The target was an outer membrane protein beta-barrel domain-containing protein from Oceanithermus.

Target sequence: MRKVLAVAALMMVLSFASAKSYMGVFSGYPEAIGVQYTMDSGMRFSIGLPVFGGFGVAGSADMIMGSGPLGVEGFDLNYYYGAGVSAFFVNYTFYGSAFGVNGHGLLGVEWMIPDTNFGVFSEAQIGAEYDSYFAFGPFFGGRFGVNFR

Starting binder sequence: SRAERLLEAFARQQALNFAFAAQVRATQDDLDERPDGDPEELEREFVERVREFGRRRREISTESVAEALS

In silico complex, binder last:
């Protein structure tokens, strides 16, 4: 039973990866390390480990709203921008739990490595957050990593 | 130029984010080494220190972004 469900889940993941979208890995804030999945529609989802230590999870849902070339001769550099939301939960075992949510705009650049399907990217995120320790306030985040197109 | 200031502010922001995360982890490690402490007091101390680090990070980040946009 569990083996059939595992094979079905893997086949669904492989189906998503095979046609219209791309995966990436990254490090940043509030996700210390994570994976992202970007669809042709511009929707992007991520899941990873929160940057704060402890046991937890972080994730995001973003919309890439536009992109274009930076026009730097000799480099396939593209900018992109969008907006999204992120959330995290962390448990510190003996020191309680924390959670946070944010909404943000994003602006990034991606360098497509010549003759590969790899894009190295860096992205800034700015918005507002609610965090169980710091309450409501400005959000400053970001990520950098590699997309496998 | 403004573009250079914005790039510097982004780099500083990433450093501030990682420093804050390191401060949280260091606090957890520090308090884990105090086995004779009152659990409720240790939790309050953890929360208080993390709140202070987070508030300070927000202040520095806000000033850094404002400077880059000026």
């Amino acid at each position: 039973m569990r083996k059939v469900l595992a094979v079905a889940a893997l086949m669904m993941v492989l189906s998503f990866a095979s046609a219209k979208s791309y995966m990436g890995v990254f490090s940043g804030y509030p996700e210390a390390i994570g994976v992202q999945y970007t669809m042709d529609s511009g929707m992007r989802f991520s899941i990873g480990l929160p940057v704060f230590g402890g046991f937890g999870v972080a994730g995001s849902a973003d919309m890439i709203m536009g992109s274009g070339p930076l026009g730097v001769e000799g480099f396939d550099l593209n900018y992109y921008y969008g907006a999204g939301v992120s959330a995290f939960f962390v448990n510190y075992t003996f020191y309680g739990s924390a959670f946070g949510v944010n909404g943000h705009g994003l602006l990034g650049v991606e360098w497509m490595i010549p003759d590969t399907n790899f894009g190295v990217f860096s992205e800034a995120q700015i918005g507002a957050e609610y965090d169980s320790y710091f309450a409501f306030g400005p959000f400053f985040g970001g990520r950098f990593g590699v997309n496998f197109r | 130029s403004r573009a250079e200031r914005l790039l510097e502010a982004f780099a500083r922001q990433q450093a501030l984010n990682f420093a804050f995360a390191a401060q949280v982890r260091a606090t957890q490690d520090d308090l884990d080494e105090r086995p004779d402490g009152d659990p409720e007091e240790l939790e309050r101390e953890f929360v208080e220190r993390v709140r202070e680090f987070g508030r300070r990070r927000r202040e520095i980040s806000t000033e850094s972004v404002a400077e880059a946009l000026s």

All structures and outcomes here were computed, and none was confirmed by experiment.

The first mutant combined Glu43Gly and Val47Leu in the binder's second helix, and its predicted grip on the target loosened. Glu43 had packed against target Tyr95, and Val47 against target Tyr133. Gly43 only grazed target Phe94 and Tyr95, while Leu47 brushed target Ser132. Reduced packing on these loop tyrosines probably contributed, though the edits could not be judged separately. The starting design remained the baseline.

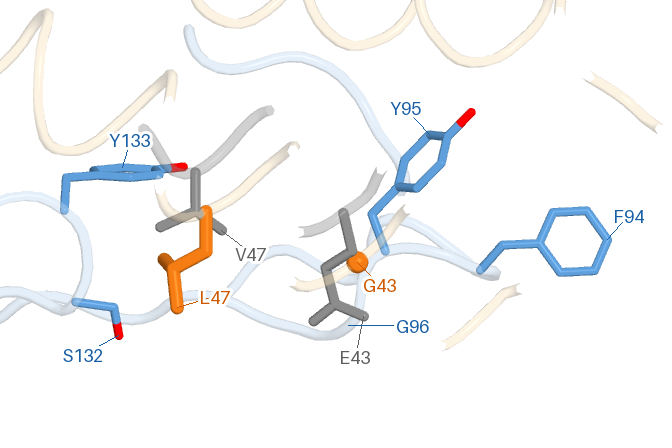
Glu43Gly and Val47Leu near target Phe94, Tyr95 and Tyr133, with old side chains in gray, new ones in orange and target residues in blue. Dashes in these pictures mark polar contacts in a single prediction; the text follows the consensus of the predictions, so the two can differ.

With Phe10Leu, Phe20Gly, Leu31Gln and Val47Ile together, the modelled interaction was severely undermined. No reliable pose emerged. In the baseline, Phe10 had rested on target Glu123 and Ala124, Phe20 on target Tyr29, Phe52 and Phe134, Leu31 on target Tyr95, and Val47 on target Tyr133. Stripping the ring from position 20 was a plausible cause, especially as glycine also destabilizes helices, but no edit was isolated.

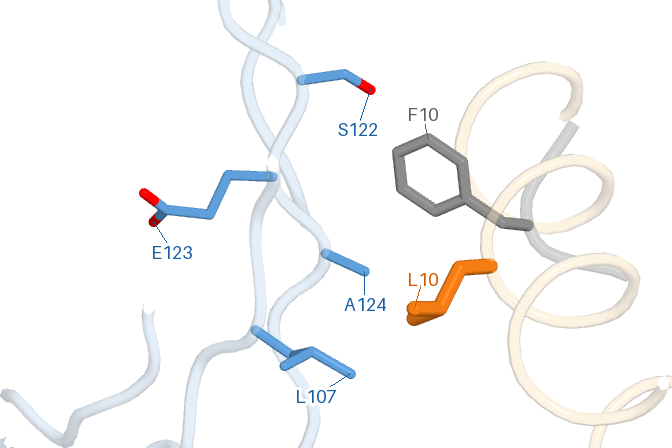
Phe10Leu beside target Leu107, Ser122, Glu123 and Ala124.

The Phe10Tyr mutant was predicted to be better able to bind the target. Phe10, in the first helix, had packed against target Glu123 and Ala124. Tyrosine kept the Ala124 contact and formed a hydrogen bond to the backbone of target Gly141. Its hydroxyl apparently gave the ring a polar anchor on the target's strands, at no evident net cost in packing. This mutant became the baseline.

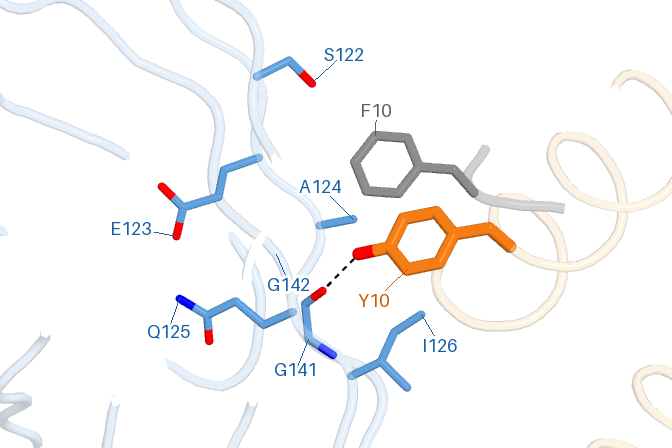
Phe10Tyr with target Glu123, Ala124, Ile126 and Gly141.

Gln13Met and Arg51Trp came next, and the computed grip slackened. Met13 lay against target Phe140, as the glutamine had. Trp51 preserved the packing on target Tyr133 and Phe134 but lacked the arginine's hydrogen bond to the Tyr133 backbone, and binder Phe46 also lost touch with Tyr133. The bulky indole may have fitted this loop poorly, although Met13 could have shared the blame. Neither edit was kept.

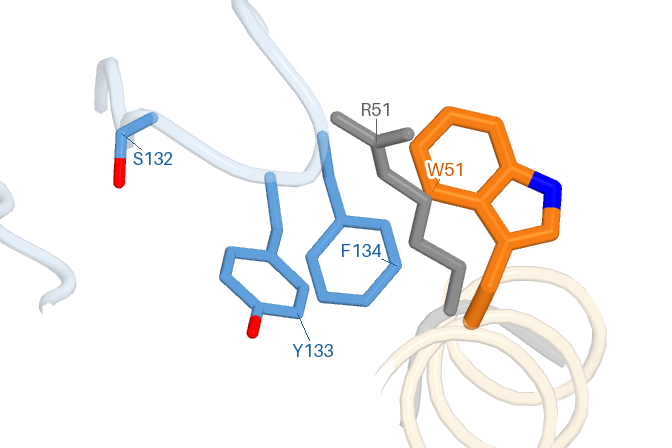
Arg51Trp beside target Ser132, Tyr133 and Phe134.

Due to Asn17Glu and Glu43Gln, the predicted interaction was greatly weakened. Gln43 still packed on target Tyr95, and Glu17 on target Tyr29, but the hydrogen bond from Asn17 to the backbone of target Phe140 disappeared. Binder Phe18 and Arg25 lost contacts as well. Position 17 seemed the likelier cause, since glutamate is longer, carries a charge and cannot donate a hydrogen bond as an amide does. The baseline stood.

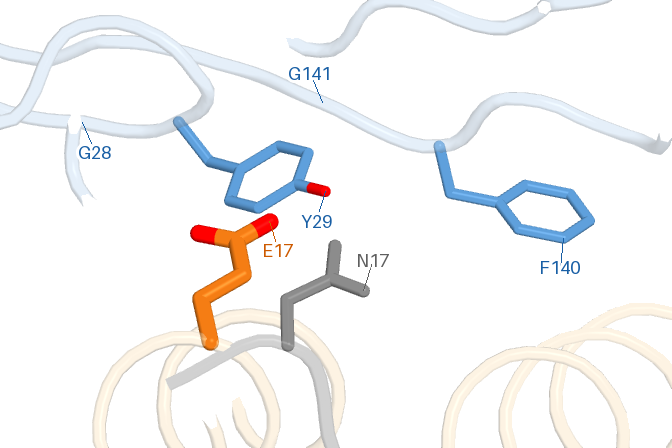
Asn17Glu among target Gly28, Tyr29, Phe140 and Gly141.

A mutant carrying Gln14Met, Glu43Arg, Arg51Gly and Arg58Met was expected to bind the target more strongly. Met14 retained the glutamine's contact with target Gly141 and also reached target Phe140. Arg43 packed on target Tyr95 as before, while Gly51 gave up the arginine's hydrogen bond and scarcely met target Tyr133. Arg58 had made a salt bridge with target Glu129 and hydrogen bonds to the backbone of target Phe134 and Phe136. Met58 instead packed against target Glu129, Phe134 and Gly137.

Flexible nonpolar side chains may have suited this largely aromatic surface, and those polar bonds were evidently dispensable in this combination. No single edit could be credited, and all four entered the baseline.

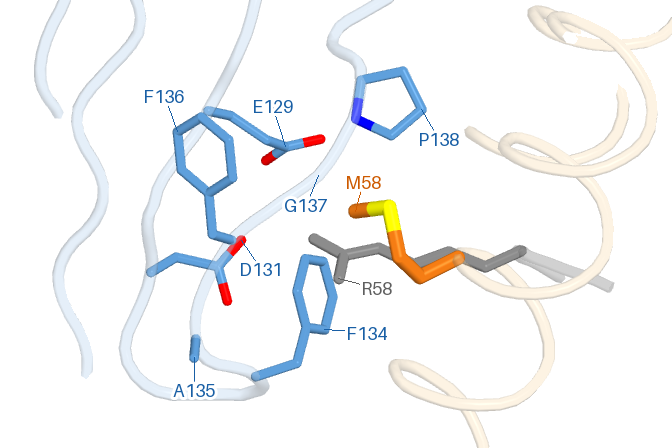
Arg58Met with target Glu129, Phe134, Phe136 and Gly137.

The modelled grip of the Phe18Met mutant neither tightened nor loosened appreciably. Phe18 had covered target Gly28 and Tyr29, whereas methionine touched only Tyr29. Elsewhere, binder Phe20 and Val50 picked up contact with target Phe134, and Val50 left target Tyr133. A sizeable hydrophobic side chain appeared to be enough at position 18, even without a ring. The baseline kept Phe18.

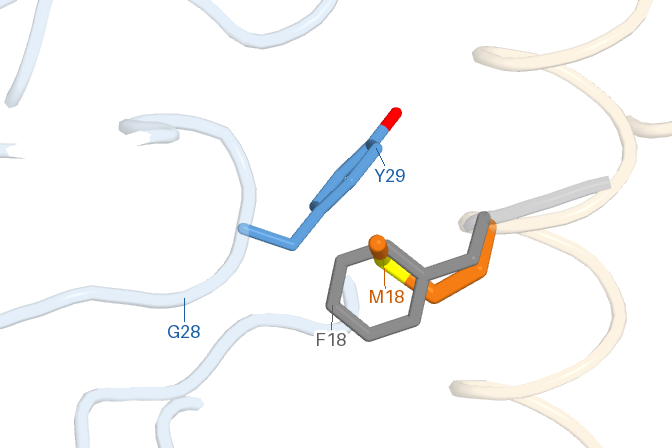
Phe18Met next to target Gly28 and Tyr29.

With Ala9Leu and Ser61Gln, the computed interaction was reinforced. Neither alanine nor leucine at position 9 made lasting contact with the target. Ser61 had only skimmed target Pro138 and Phe140, and the longer glutamine packed against the Phe140 ring. That added reach was the more visible explanation, though an indirect effect of Leu9 on the binder could not be excluded. Both edits were carried into the baseline.

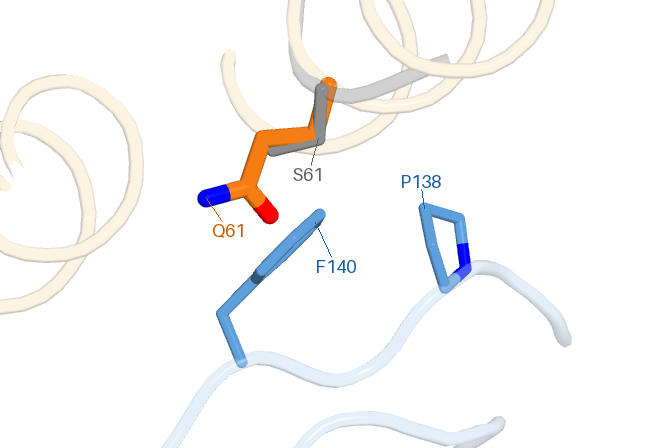
Ser61Gln beside target Pro138 and Phe140.

Phe18Glu, Arg25Glu, Phe46Glu and Arg57Leu were together predicted to leave the binder far less able to bind. The mutant had no trustworthy pose. Carboxylates replaced the rings of Phe18, which had lain on target Gly28 and Tyr29, and Phe46, which had lain on target Tyr92 and Tyr95. The mutant also removed Arg25, which had hydrogen bonded to the backbone of target Val51, and Arg57, the salt-bridge partner of target Glu129. Burying acids against aromatic surfaces is usually costly, but any of these changes could have mattered.

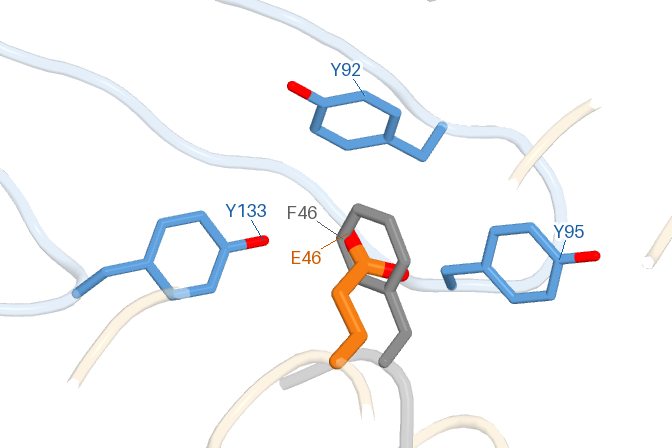
Phe46Glu laid onto the baseline pose, with target Tyr92, Tyr95 and Tyr133.

For the mutant with Tyr10Phe, Phe20Pro, Phe46Arg and Gln61Ile, the predicted grip loosened drastically. Its placement on the target was too uncertain to show new contacts. Phe10 lacked the hydroxyl for bonding to target Gly141, and Ile61 replaced the glutamine on target Phe140. Pro20 removed a ring from target Phe52 and Phe134 and probably distorted the first helix, while Arg46 put a charge where phenylalanine had met target Tyr92 and Tyr95. The starting design had held a pose with Phe10, so the other edits were the stronger suspects. None was retained.

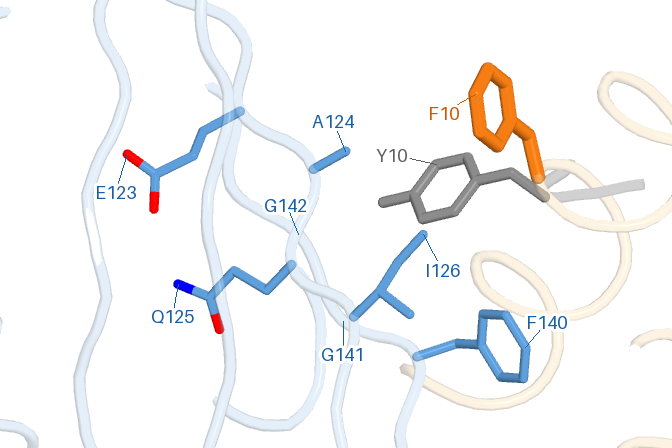
Tyr10Phe laid onto the baseline pose, with target Ala124, Ile126 and Gly141.

After Met58Val, the modelled interaction was essentially undisturbed. Methionine had packed on target Glu129 and Gly137, and the shorter valine settled against target Phe134 instead. Binder Val65 lost its contact with target Pro138. Position 58 seemed to accept nonpolar side chains of different shapes, with one contact standing in for another. Met58 stayed in the baseline.

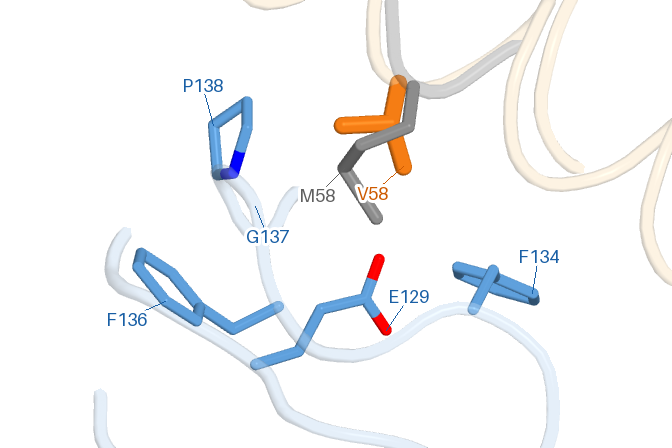
Met58Val near target Glu129, Phe134 and Gly137.

The Arg57Gln mutant was expected to be much less able to bind the target. Arg57, in the second helix, had formed a salt bridge with target Glu129, and with the shorter, neutral glutamine no dependable pose was found. Because this edit was made alone, it pointed to the charge pair as an important anchor, perhaps more so once the baseline no longer had Arg58 to pair with the same glutamate. Arg57 was kept.

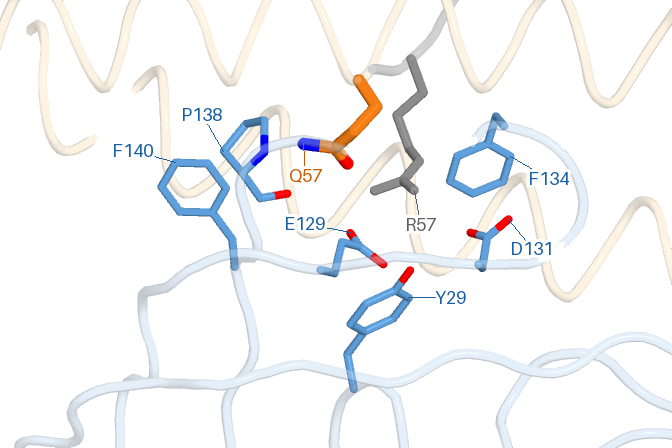
Arg57Gln laid onto the baseline pose, with target Tyr29, Glu129 and Phe140.

The pairing of Tyr10Arg with Val65Ala loosened the computed grip sharply. The binder shifted on the target. Tyr10 had packed on target Ala124 and Ile126 and bonded to the Gly141 backbone. Arg10 still touched Ala124, but its hydrogen bonds went to target Ser122 and the backbone of target Glu123. Ala65 kept the valine's contact with target Phe140 and lost the one with Pro138, while binder Gln13 and Met14 came away from Phe140. The new polar bonds apparently did not make up for the disturbed packing, and both edits were dropped.

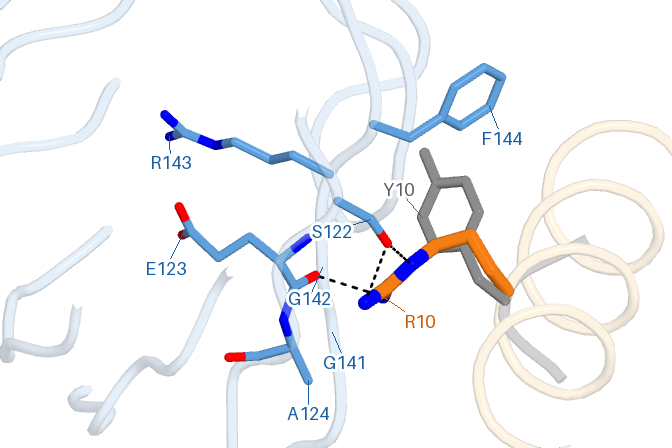
Tyr10Arg with the old binder laid onto the new pose, near target Ser122, Glu123, Ala124 and Gly141.

Due to Phe18Pro, the predicted interaction was undermined. Phe18 had packed on target Gly28 and Tyr29, but proline made no consistent contact. Unlike the tolerated methionine, it probably could not reach Tyr29, and its lack of a backbone NH may also have strained the helix. The baseline was unchanged.

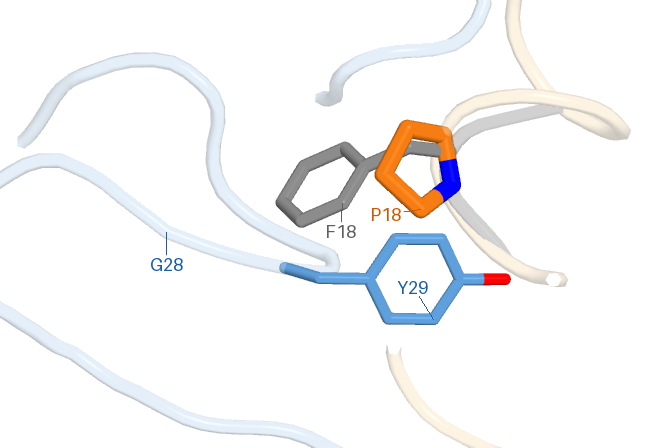
Phe18Pro beside target Gly28 and Tyr29.

Gln61Lys was predicted to leave the binder less able to bind. Lysine kept the glutamine's packing on target Phe140, and added a salt bridge with target Glu129 along with packing and a backbone hydrogen bond at target Pro138. These contacts did not explain the decline. One possibility was that a second positive charge competed with binder Arg57 for Glu129. Gln61 was retained.

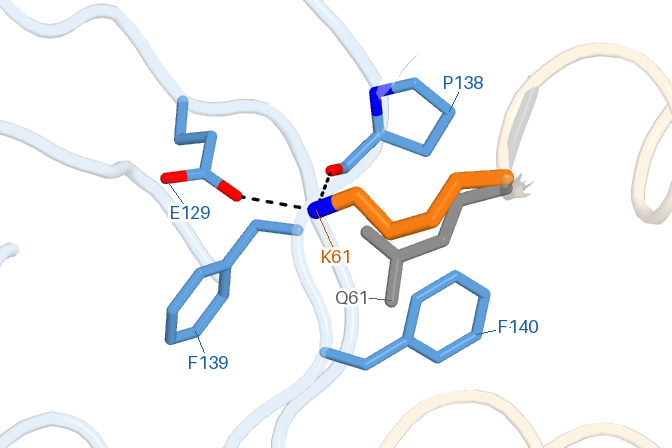
Gln61Lys with target Glu129, Pro138 and Phe140.

The modelled grip of the Phe46Met mutant loosened greatly. Phe46 had packed against target Tyr92 and Tyr95, whereas methionine found no stable contact. The whole binder moved, and even the distant binder Tyr10 lost its packing on target Ala124 and its bond to target Gly141. Methionine had been an adequate substitute for phenylalanine at position 18, but here a rigid aromatic ring seemed necessary to hold the loop tyrosines. The edit was not adopted.

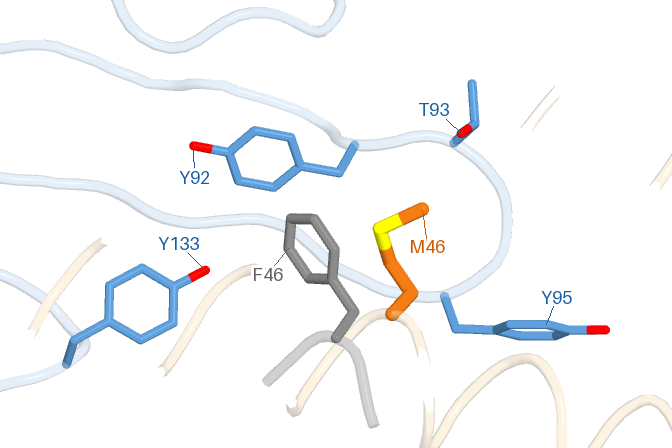
Phe46Met near target Tyr92, Tyr95 and Tyr133.

The best design overall was the baseline established by Ala9Leu and Ser61Gln, which also carried Phe10Tyr, Gln14Met, Glu43Arg, Arg51Gly and Arg58Met. It was predicted to bind far better than the starting design, with a confidently modelled interface.

Final binder sequence: SRAERLLELYARQMALNFAFAAQVRATQDDLDERPDGDPEELRREFVERVGEFGRRRMEIQTESVAEALS

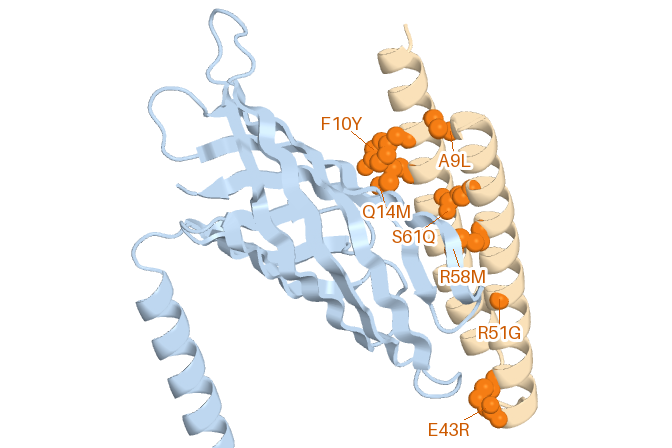
The whole final complex, with the target in pale blue, the binder in pale orange and the side chains that differ from the start as orange spheres.

Overall, the predictions favored broad packing on the target's aromatic residues, secured by well-placed polar bonds. Single edits gave the clearest support to three binder positions: tyrosine at 10 to bond with the backbone of target Gly141, phenylalanine at 46 against target Tyr92 and Tyr95, and arginine at 57 to pair with target Glu129. Position 18 favored a sizeable hydrophobic side chain on target Tyr29, either phenylalanine or methionine, and position 58 accepted methionine or valine.

Evidence from combined edits was less direct. It favored asparagine at binder position 17 for the backbone of target Phe140, phenylalanine at 20 against target Phe52 and Phe134, and Met14, Gln61 and Val65 around target Phe140. The predictions argued against proline in the contacting part of the first helix, charged replacements for the interface rings, neutralizing Arg57, and lysine at 61, where extra polar contacts came with weaker predicted binding.